Substitutions at an acidic helical face of a bacterial MIP18 family-like domain, examined in a nanobody binder

The target was a MIP18 family-like domain-containing protein from bacteria, and the site considered on it posed a problem of charge. Two helical stretches presented a cluster of glutamates and aspartates, interrupted by a lysine, a tyrosine and a few small or greasy side chains, with a loop alongside. A binder for such a surface had to answer the negative charge without burying unpaired charge of its own, and had to find some hydrophobic contact among the acids. The binder was a nanobody, a single antibody domain that reaches its target mainly through three loops, CDR1, CDR2 and CDR3. The structures and the binding outcomes discussed here were all calculated; none was measured.

The target sequence was: MSETLEMKPASEEELREALYDVVDPELGIDVVNLGLIYGIHIDDSNVATIDMTLTSAACPLTDVIEDQAKSATDGLVSELRINWVWMPPWGPDKITDDGREQLRALGFNV

The starting nanobody sequence was: QVQLVESGGGLVQAEGSLRLSCLVSGDTDDKNTMGWYRQAPGKQREFVARILSYGRLNYADSVRGRFTISKDNSKKTLYLQMGSLQPEDTAVYYCRLRDSRSYWGQGTQVTVSS

Co-folded model of the target and the binder:
Amino acid sequence: MSETLEMKPASEEELREALYDVVDPELGIDVVNLGLIYGIHIDDSNVATIDMTLTSAACPLTDVIEDQAKSATDGLVSELRINWVWMPPWGPDKITDDGREQLRALGFNV
Amino acid sequence: QVQLVESGGGLVQAEGSLRLSCLVSGDTDDKNTMGWYRQAPGKQREFVARILSYGRLNYADSVRGRFTISKDNSKKTLYLQMGSLQPEDTAVYYCRLRDSRSYWGQGTQVTVSS
Repeated sequence: MSETLEMKPASEEELREALYDVVDPELGIDVVNLGLIYGIHIDDSNVATIDMTLTSAACPLTDVIEDQAKSATDGLVSELRINWVWMPPWGPDKITDDGREQLRALGFNV
Repeated sequence: QVQLVESGGGLVQAEGSLRLSCLVSGDTDDKNTMGWYRQAPGKQREFVARILSYGRLNYADSVRGRFTISKDNSKKTLYLQMGSLQPEDTAVYYCRLRDSRSYWGQGTQVTVSS
């Protein structure tokens, strides 16, 4: 039983849960609650591709977010890839109710 | 309202073992994810292990086979059993609980001497 962890591909739900660890460095809010995740795809080799966008405030931060995502999904997938997407354009309407509460607690008008 | 308090850290020799505890107080949602994270000096915090809301366990590759996460709902306590400890496991270990919000403990120091 010492190596009893399932040898099955990660699920979308597991990857989404891990992505709560990935934060926009300027806002301090996770990419899930900011509505930055446009898709989660897992192939037959357990390689995950995350379709992700940026807020207008996250200008040159892709490497930081990619590093966080790889660390957060360590042990779940054989490889993590970010597919940066710009359509549809991100807007504040994509922020979840929980994300809005966190932003309001920090003083943002959302 | 939710508070997490870690304990069980300390100084241990390489190849030793420690058991960390995280006591949860306050009202939490029935569906939550709990986990352990660590941060070594000058490094970013990294994931160690988690229990997802439906019970599946995840481990970072660096600890798989050496660490075991578990919880005891009757004691409202999350555990991390750490075995075969190495100096690179030296870090402050943090407990996390996520339901509708994310909660963190203040951390417990683990130091592994060679």

Residues were numbered sequentially along each chain as shown, not by an antibody scheme. In the starting model, binder R50 and R96 formed salt bridges with target D21, R98 with E17, R56 with E14 and R101 with E101. Binder T33 and Y37 hydrogen-bonded to target E17 and D21. In CDR2, binder L52 rested against target E17, Y54 against E13 and N58 against L76. Binder D61 lay close to target D74, a pairing of like charges.

The first variant carried D30->A in CDR1 and L52->F in CDR2. With both introduced, the affinity of the binder for the target was predicted to rise by a large margin. Residue 30 had no lasting contact with the target before or after. L52 had touched only target E17, whereas F52 lay against E14, E17 and L76. The broader aromatic surface probably helped, although the pair was not separated. Both substitutions were carried into the parent sequence.

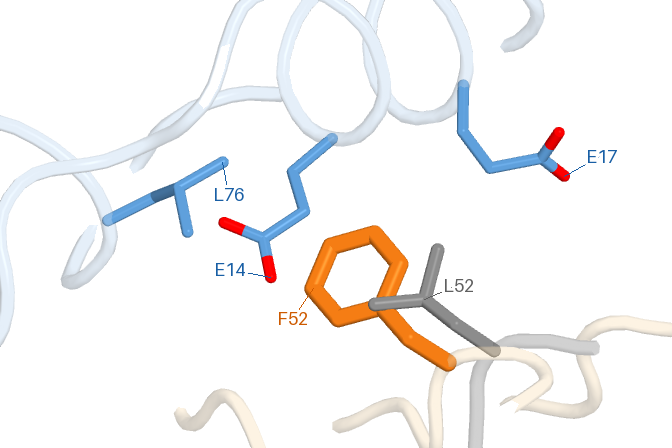
Close-up of L52->F, with the old side chain in gray, the new one in orange and target residues E14, E17 and L76 in blue. Each close-up shows one of several predicted models, with close polar atoms joined by dashes; the description keeps to bonds found in a majority of the models.

The next variant combined F52->R, Y59->H in CDR2 and R96->E in CDR3. Under these substitutions, the interface with the target was predicted to become far weaker, and the parent sequence was kept. In the parent, binder F52 covered target E14, E17 and L76, Y59 only grazed D74 and G75, and R96 paired with D21 and hydrogen-bonded to the backbone of Y20. The variant could not be docked reliably. A likely contributor was R96->E, which set a negative charge near the aspartate, but the three effects were not separable.

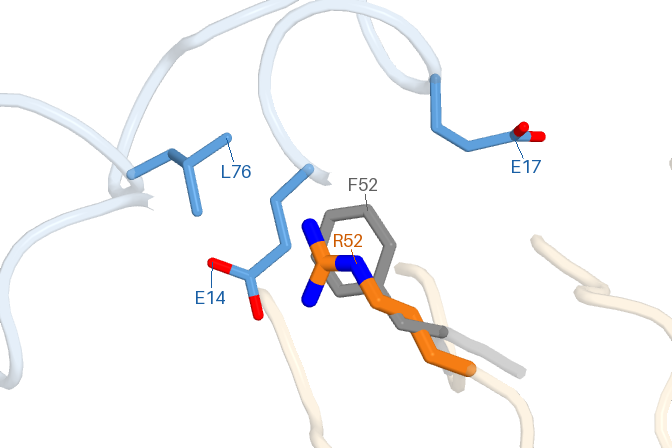
Close-up of F52->R, the variant laid onto the earlier design's pose, with target residues E14, E17 and L76.

N58->K was then tried alone in CDR2. In this variant, the binder's hold on the target was predicted to be much weaker, and N58 was retained. The N58 side chain had hydrogen-bonded to the backbone of target D74 and rested against L76. No trustworthy placement was obtained with lysine. The longer, charged side chain was perhaps poorly suited to a spot that a compact, neutral amide had filled.

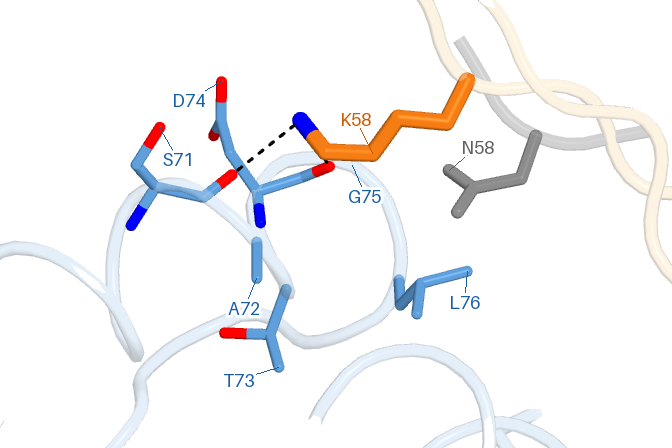
Close-up of N58->K, with target residues S71, A72, T73, D74, G75 and L76.

F52->Y, again a single substitution, changed the aromatic residue of CDR2 by one hydroxyl group. The interface with the target after F52->Y was modelled as plausibly far less stable, and the phenylalanine stayed. F52 had lain against target E14, E17 and L76, and the tyrosine model gave no dependable pose. The added polarity may have been unwelcome there, but the contacts did not account for so large a loss.

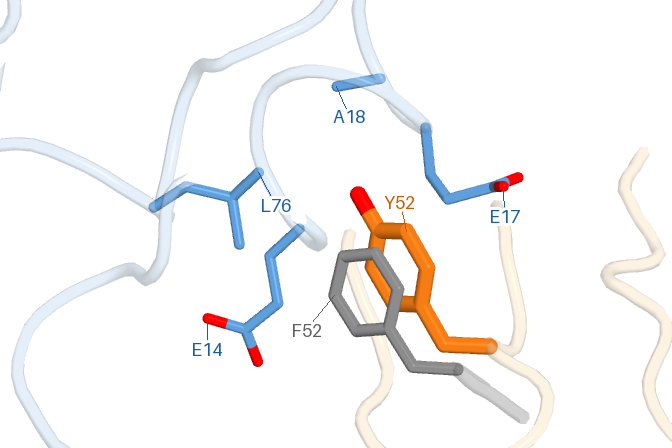
Close-up of F52->Y, with target residues E14, E17, A18 and L76.

Another variant joined K31->S in CDR1 to F52->V and Y54->R in CDR2. Had these been adopted, the target was expected to be held far more weakly, and none was. Binder K31 had formed a salt bridge with target E13, F52 had covered E14, E17 and L76, and Y54 had hydrogen-bonded to E14. The model of the variant was too uncertain to show what replaced them. Serine removed a positive charge facing an acid and valine offered less surface than phenylalanine, so either could have contributed.

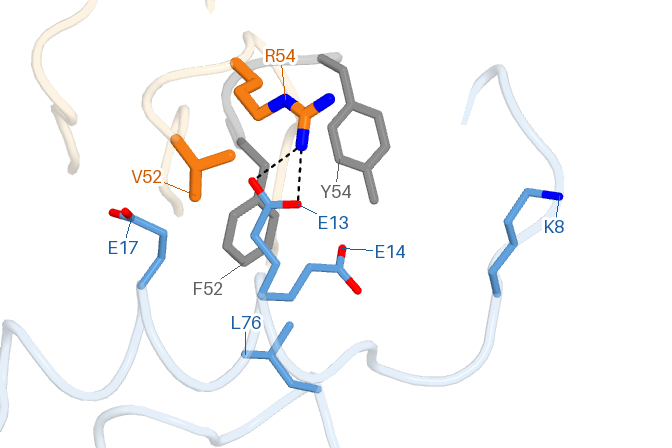
Close-up of F52->V and Y54->R, with target residues K8, E13, E14, E17 and L76.

T33->H in CDR1, R56->M in CDR2 and R96->M in CDR3 were introduced together. With them, the affinity of the binder for the target was predicted to fall steeply, and the parent sequence stood. Binder T33 had hydrogen-bonded to target E17. R56 had bridged to E14 and reached the backbone of K8, while R96 had paired with D21. The complex could no longer be modelled with confidence. Two methionines in place of two arginines removed charges that had faced acids, a plausible though unisolated cause.

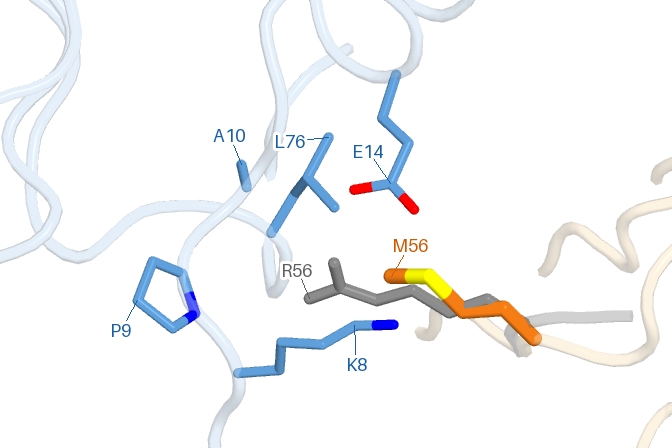
Close-up of R56->M, the variant laid onto the earlier design's pose, with target residues K8, P9, A10, E14 and L76.

Two arginines of CDR3 were replaced in the following variant, R96->S with R98->G. Under this pair, the interface with the target was predicted to become much weaker, and both arginines were kept. Binder R96 had formed a salt bridge with target D21, and R98 had bridged to E17 while lying against Y20. Neither serine nor glycine carries a charge to answer an acid, which probably mattered. The variant had no reliable pose, and the two losses could not be apportioned.

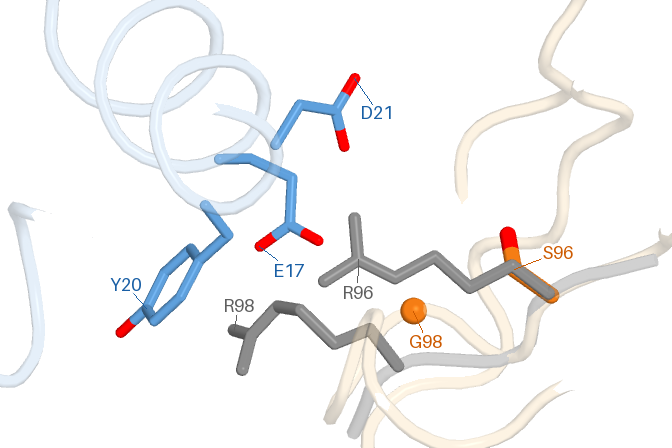
Close-up of R98->G and R96->S, the variant laid onto the earlier design's pose, with target residues E17, Y20 and D21.

N58->Y and Y59->H in CDR2 were combined with S100->I in CDR3. In this variant, the binder's hold on the target was predicted to be far weaker, and the parent sequence was unchanged. N58 had bonded to the backbone of target D74 and touched L76. Y59 and S100 had made only marginal contact, with D74 and G75 and with D98 respectively. The bulk of tyrosine at position 58 may have been hard to accommodate, but the pose was uncertain and the substitutions were not separated.

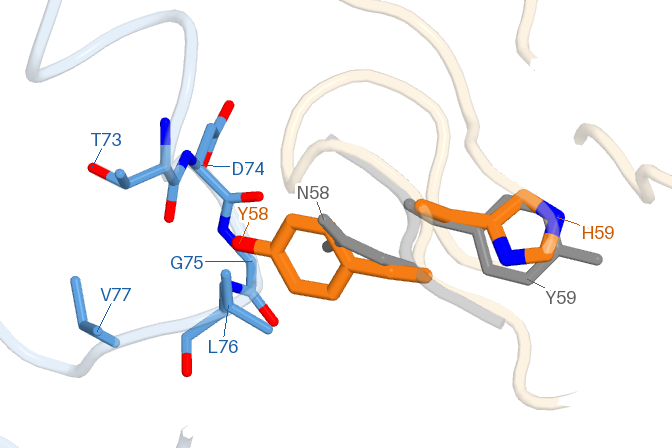
Close-up of N58->Y and Y59->H, the variant laid onto the earlier design's pose, with target residues T73, D74, G75, L76 and V77.

R56->N in CDR2 was paired with R96->Y in CDR3. The interface with the target after these substitutions was computed to be plausibly far less stable, and neither was carried forward. Binder R56 had bridged to target E14 and hydrogen-bonded to the backbone of K8, and R96 had bridged to D21. Both replacements were neutral, so the loss of charge pairing offered a reasonable explanation. No secure model of the new contacts was available.

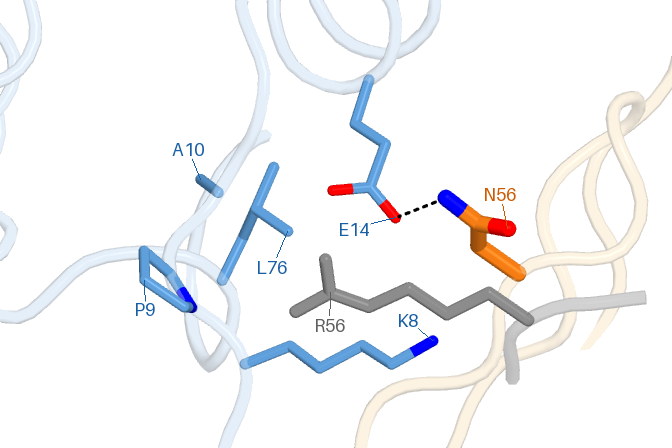
Close-up of R56->N, with target residues K8, P9, A10, E14 and L76.

Y54->S, made alone, exchanged a large aromatic side chain in CDR2 for a small polar one. Should it be adopted, the target was predicted to be held more tightly, by a plain margin, and S54 entered the parent sequence. The hydrogen bond to target E14 was present with either residue. In addition, binder R56 now lay against target E6. The smaller side chain possibly left the neighboring arginine more room while keeping the polar contact.

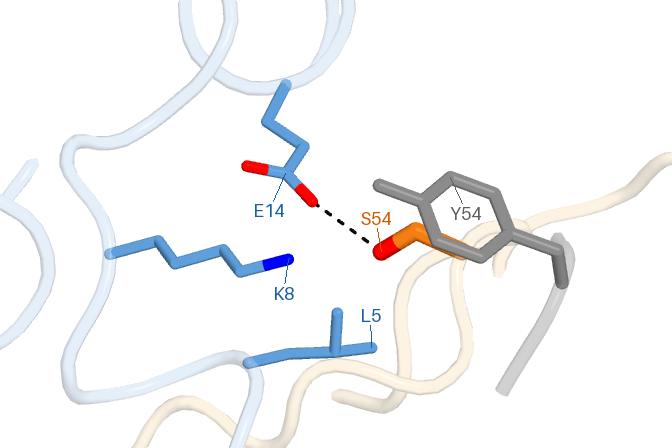
Close-up of Y54->S, with target residues L5, K8 and E14.

The new parent was next altered by S54->P and Y59->G in CDR2 and R98->Y in CDR3. With these introduced, the affinity of the binder for the target was predicted to fall greatly, and all three were dropped. S54 had hydrogen-bonded to target E14, Y59 had skimmed D74 and G75, and R98 had bridged to E17 and rested on Y20. Proline has no side-chain hydrogen-bonding group and tyrosine no positive charge, so two polar contacts were probably forfeited. The pose itself was unresolved.

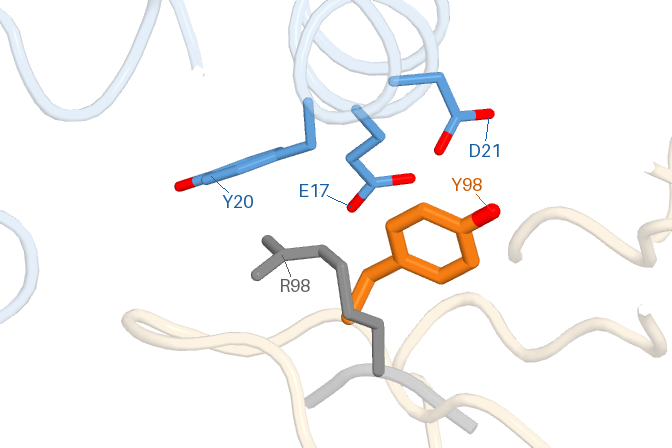
Close-up of R98->Y, with target residues E17, Y20 and D21.

T28->I and N32->Y were both placed in CDR1. Under this pair, the interface with the target was predicted to become neither stronger nor weaker, and the parent sequence was left as it was. None of the four side chains, old or new, made a lasting contact with the target, which agreed with the absence of any marked effect.

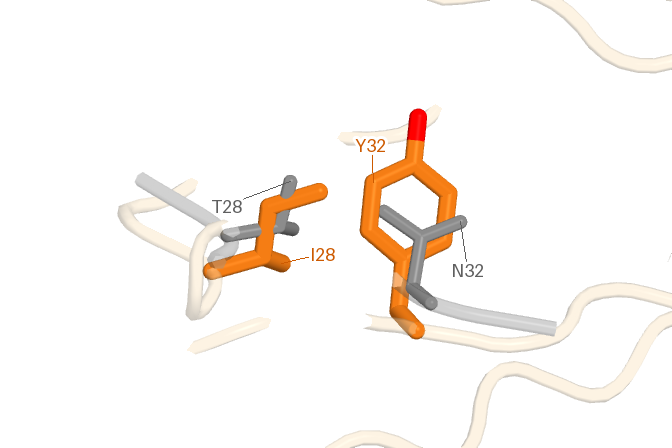
Close-up of T28->I and N32->Y, with no target residue close enough to be drawn.

F52->G was combined with L57->E, both in CDR2. In this variant, the binder's hold on the target was predicted to be much weaker, and both parent residues remained. F52 had covered target E14, E17 and L76, and L57 had touched S2. Glycine has no side chain with which to replace the aromatic surface, a likely part of the loss. The contribution of glutamate could not be distinguished, and the variant was not placed with confidence.

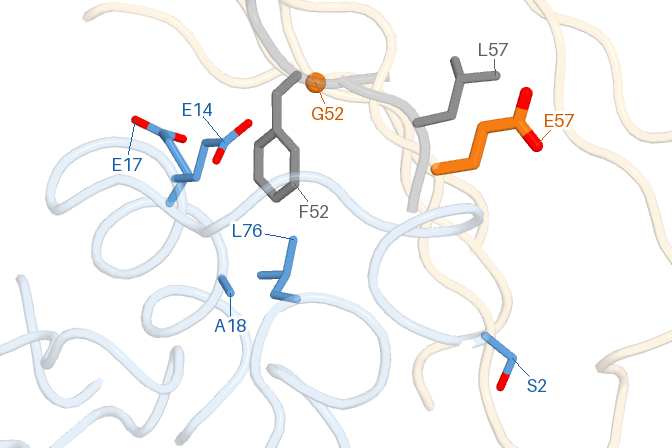
Close-up of F52->G and L57->E, with target residues S2, E14, E17, A18 and L76.

K31->D in CDR1, S54->Y in CDR2 and R98->K in CDR3 formed the next variant. The interface with the target was calculated to be plausibly far less stable, and the parent sequence persisted. Here the pose was clear. K98 kept the salt bridge to target E17 and the contact with Y20, and Y54 kept the hydrogen bond to E14. D31, however, lost the salt bridge that K31 had made with E13, and R56 lost its contacts with E6 and the P9 backbone. A negative charge near an acidic face was probably unfavorable, though the three substitutions remained confounded.

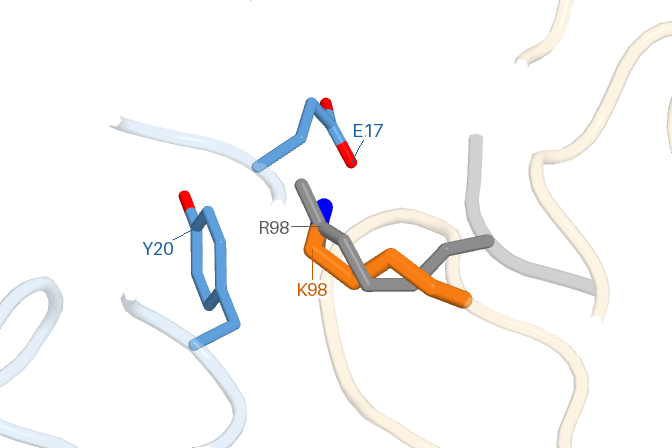
Close-up of R98->K, with target residues E17 and Y20.

T28->I was then examined alone. Should it be adopted, the target was expected to be held about equally tightly, and it was not carried forward at this point. Neither threonine nor isoleucine touched the target steadily. The salt bridge between binder K31 and target E13 was absent from this model, yet the predicted outcome hardly moved, and the contacts did not explain why.

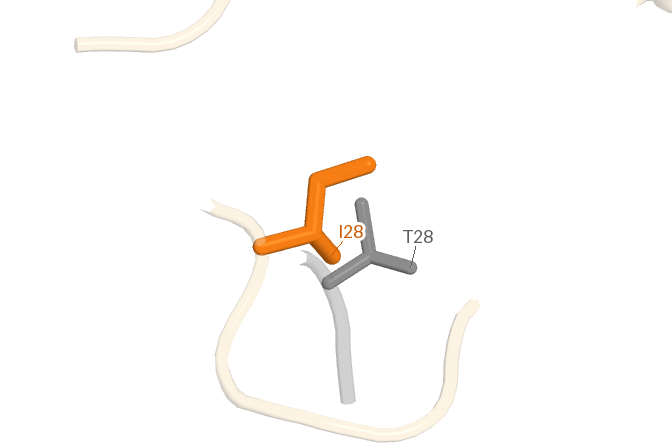
Close-up of T28->I, with no target residue close enough to be drawn.

G55->L in CDR2 was joined with R96->Y and S100->T in CDR3. With these introduced, the affinity of the binder for the target was predicted to fall, plainly but not drastically, and the parent sequence was retained. R96 had bridged to target D21, whereas Y96 only brushed E17. Binder S53 gained a hydrogen bond to E13, but R50 and N58 lost theirs to the backbones of A72 and D74. The missing charge at position 96 was a plausible factor, not an isolated one.

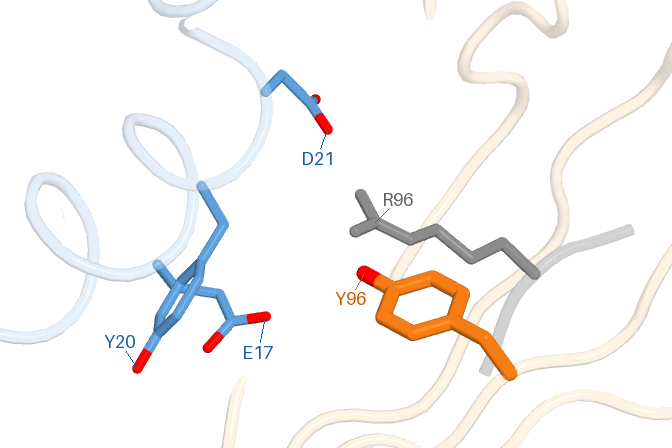
Close-up of R96->Y, with target residues E17, Y20 and D21.

L57->V was a single, conservative substitution in CDR2. Under it, the interface with the target was predicted to become weaker, by a plain margin, and leucine was kept. L57 had rested against target S2, while V57 made only slight contact with E6, and binder R56 no longer lay against E6. The shorter side chain probably covered less of the target.

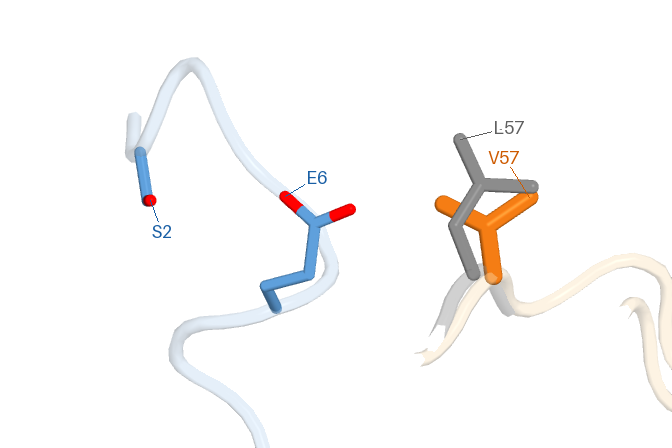
Close-up of L57->V, with target residues S2 and E6.

T28->I returned in company with R96->K and S100->G, both in CDR3. In this variant, the binder's hold on the target was predicted to be stronger, by a plain margin, and all three substitutions joined the parent sequence. K96 preserved the salt bridge to target D21, and position 100 still made only faint contact with D98. Binder D61 no longer pressed against target D74. T28->I had shown almost no effect alone, but the gain could not be assigned to any one substitution, and the largely unchanged contacts did not explain it.

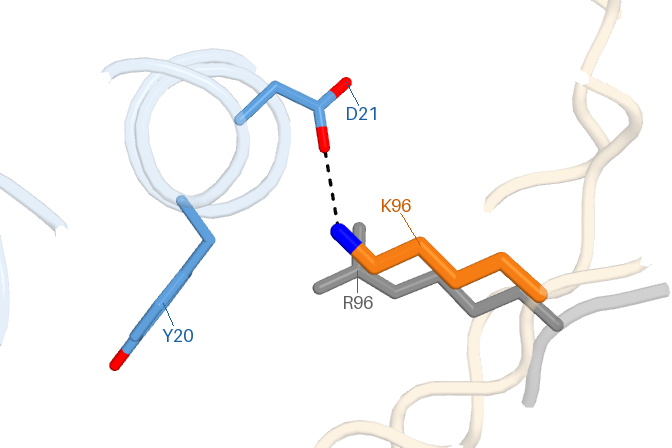
Close-up of R96->K, with target residues Y20 and D21.

F52->Y and S54->T in CDR2 were combined with R98->Y in CDR3. The interface with the target after these substitutions was predicted to be plausibly far less stable, and the parent sequence was kept. The binder settled in a shifted pose. Y52 moved to target A18, D21 and A72, T54 lost the hydrogen bond to E14, and Y98 lay against Q68 and S71 instead of bridging to E17. The salt bridge from K31 to E13 was also gone. Loss of charge at position 98 may have contributed, but the separate effects were not resolved.

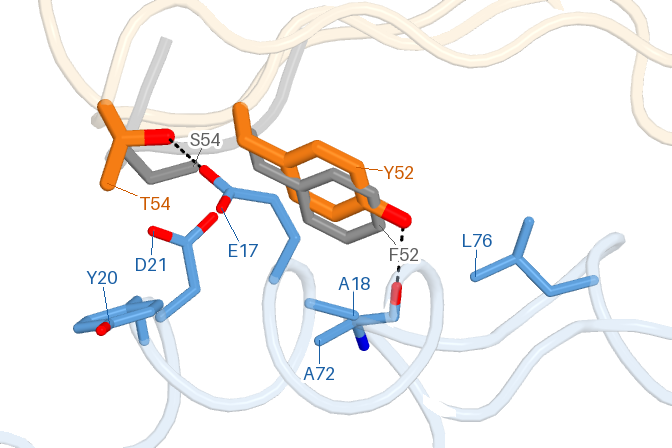
Close-up of F52->Y and S54->T, the old binder laid onto the new pose, with target residues E17, A18, Y20, D21, A72 and L76.

The best design overall was therefore the parent sequence that held T28->I, D30->A, L52->F, Y54->S, R96->K and S100->G, with a large predicted improvement over the starting nanobody.

The final nanobody sequence was: QVQLVESGGGLVQAEGSLRLSCLVSGDIDAKNTMGWYRQAPGKQREFVARIFSSGRLNYADSVRGRFTISKDNSKKTLYLQMGSLQPEDTAVYYCKLRDGRSYWGQGTQVTVSS

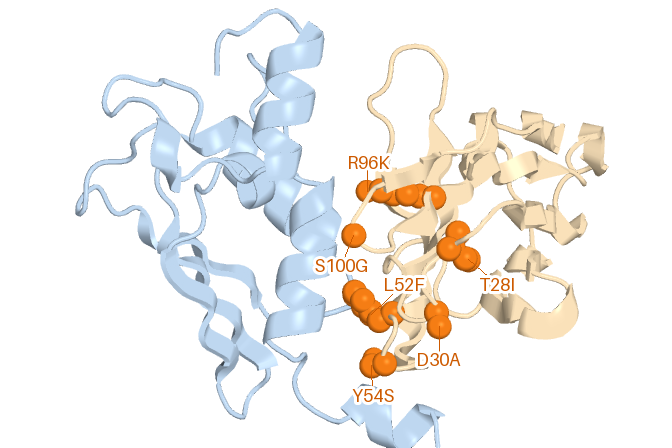
The whole final complex, with the target in pale blue, the binder in pale orange and the side chains that differ from the start as orange spheres.

Taken together, the predictions favored a binder that met this target with positive charge at its edges and a compact aromatic contact between them. In the final model, binder R50 and K96 paired with target D21, R98 with E17, R56 with E14 and K31 with E13. Arginine or lysine seemed suitable at position 96, where neutral or acidic residues appeared only in weaker variants. Arginine was favored at 56 and 98, although no replacement at 56, 96 or 98 was tested alone. The acidic K31->D likewise occurred only in a mixed, weaker variant.

Position 52 was the clearest hydrophobic requirement. Phenylalanine was favored against target E14, E17 and L76, and the single change to tyrosine was predicted to be costly. At position 54, a small serine that hydrogen-bonded to E14 was preferred to tyrosine, and at 57 leucine was preferred to valine. Asparagine at 58 was best left in place, since lysine alone was predicted to be very damaging. Position 28 tolerated isoleucine with little effect. The predictions thus advised against adding negative charge near the acidic helices, removing the basic residues that faced them, or placing polar or small side chains where F52 lay. The closeness of binder D61 to target D74 remained an untested point of possible repulsion.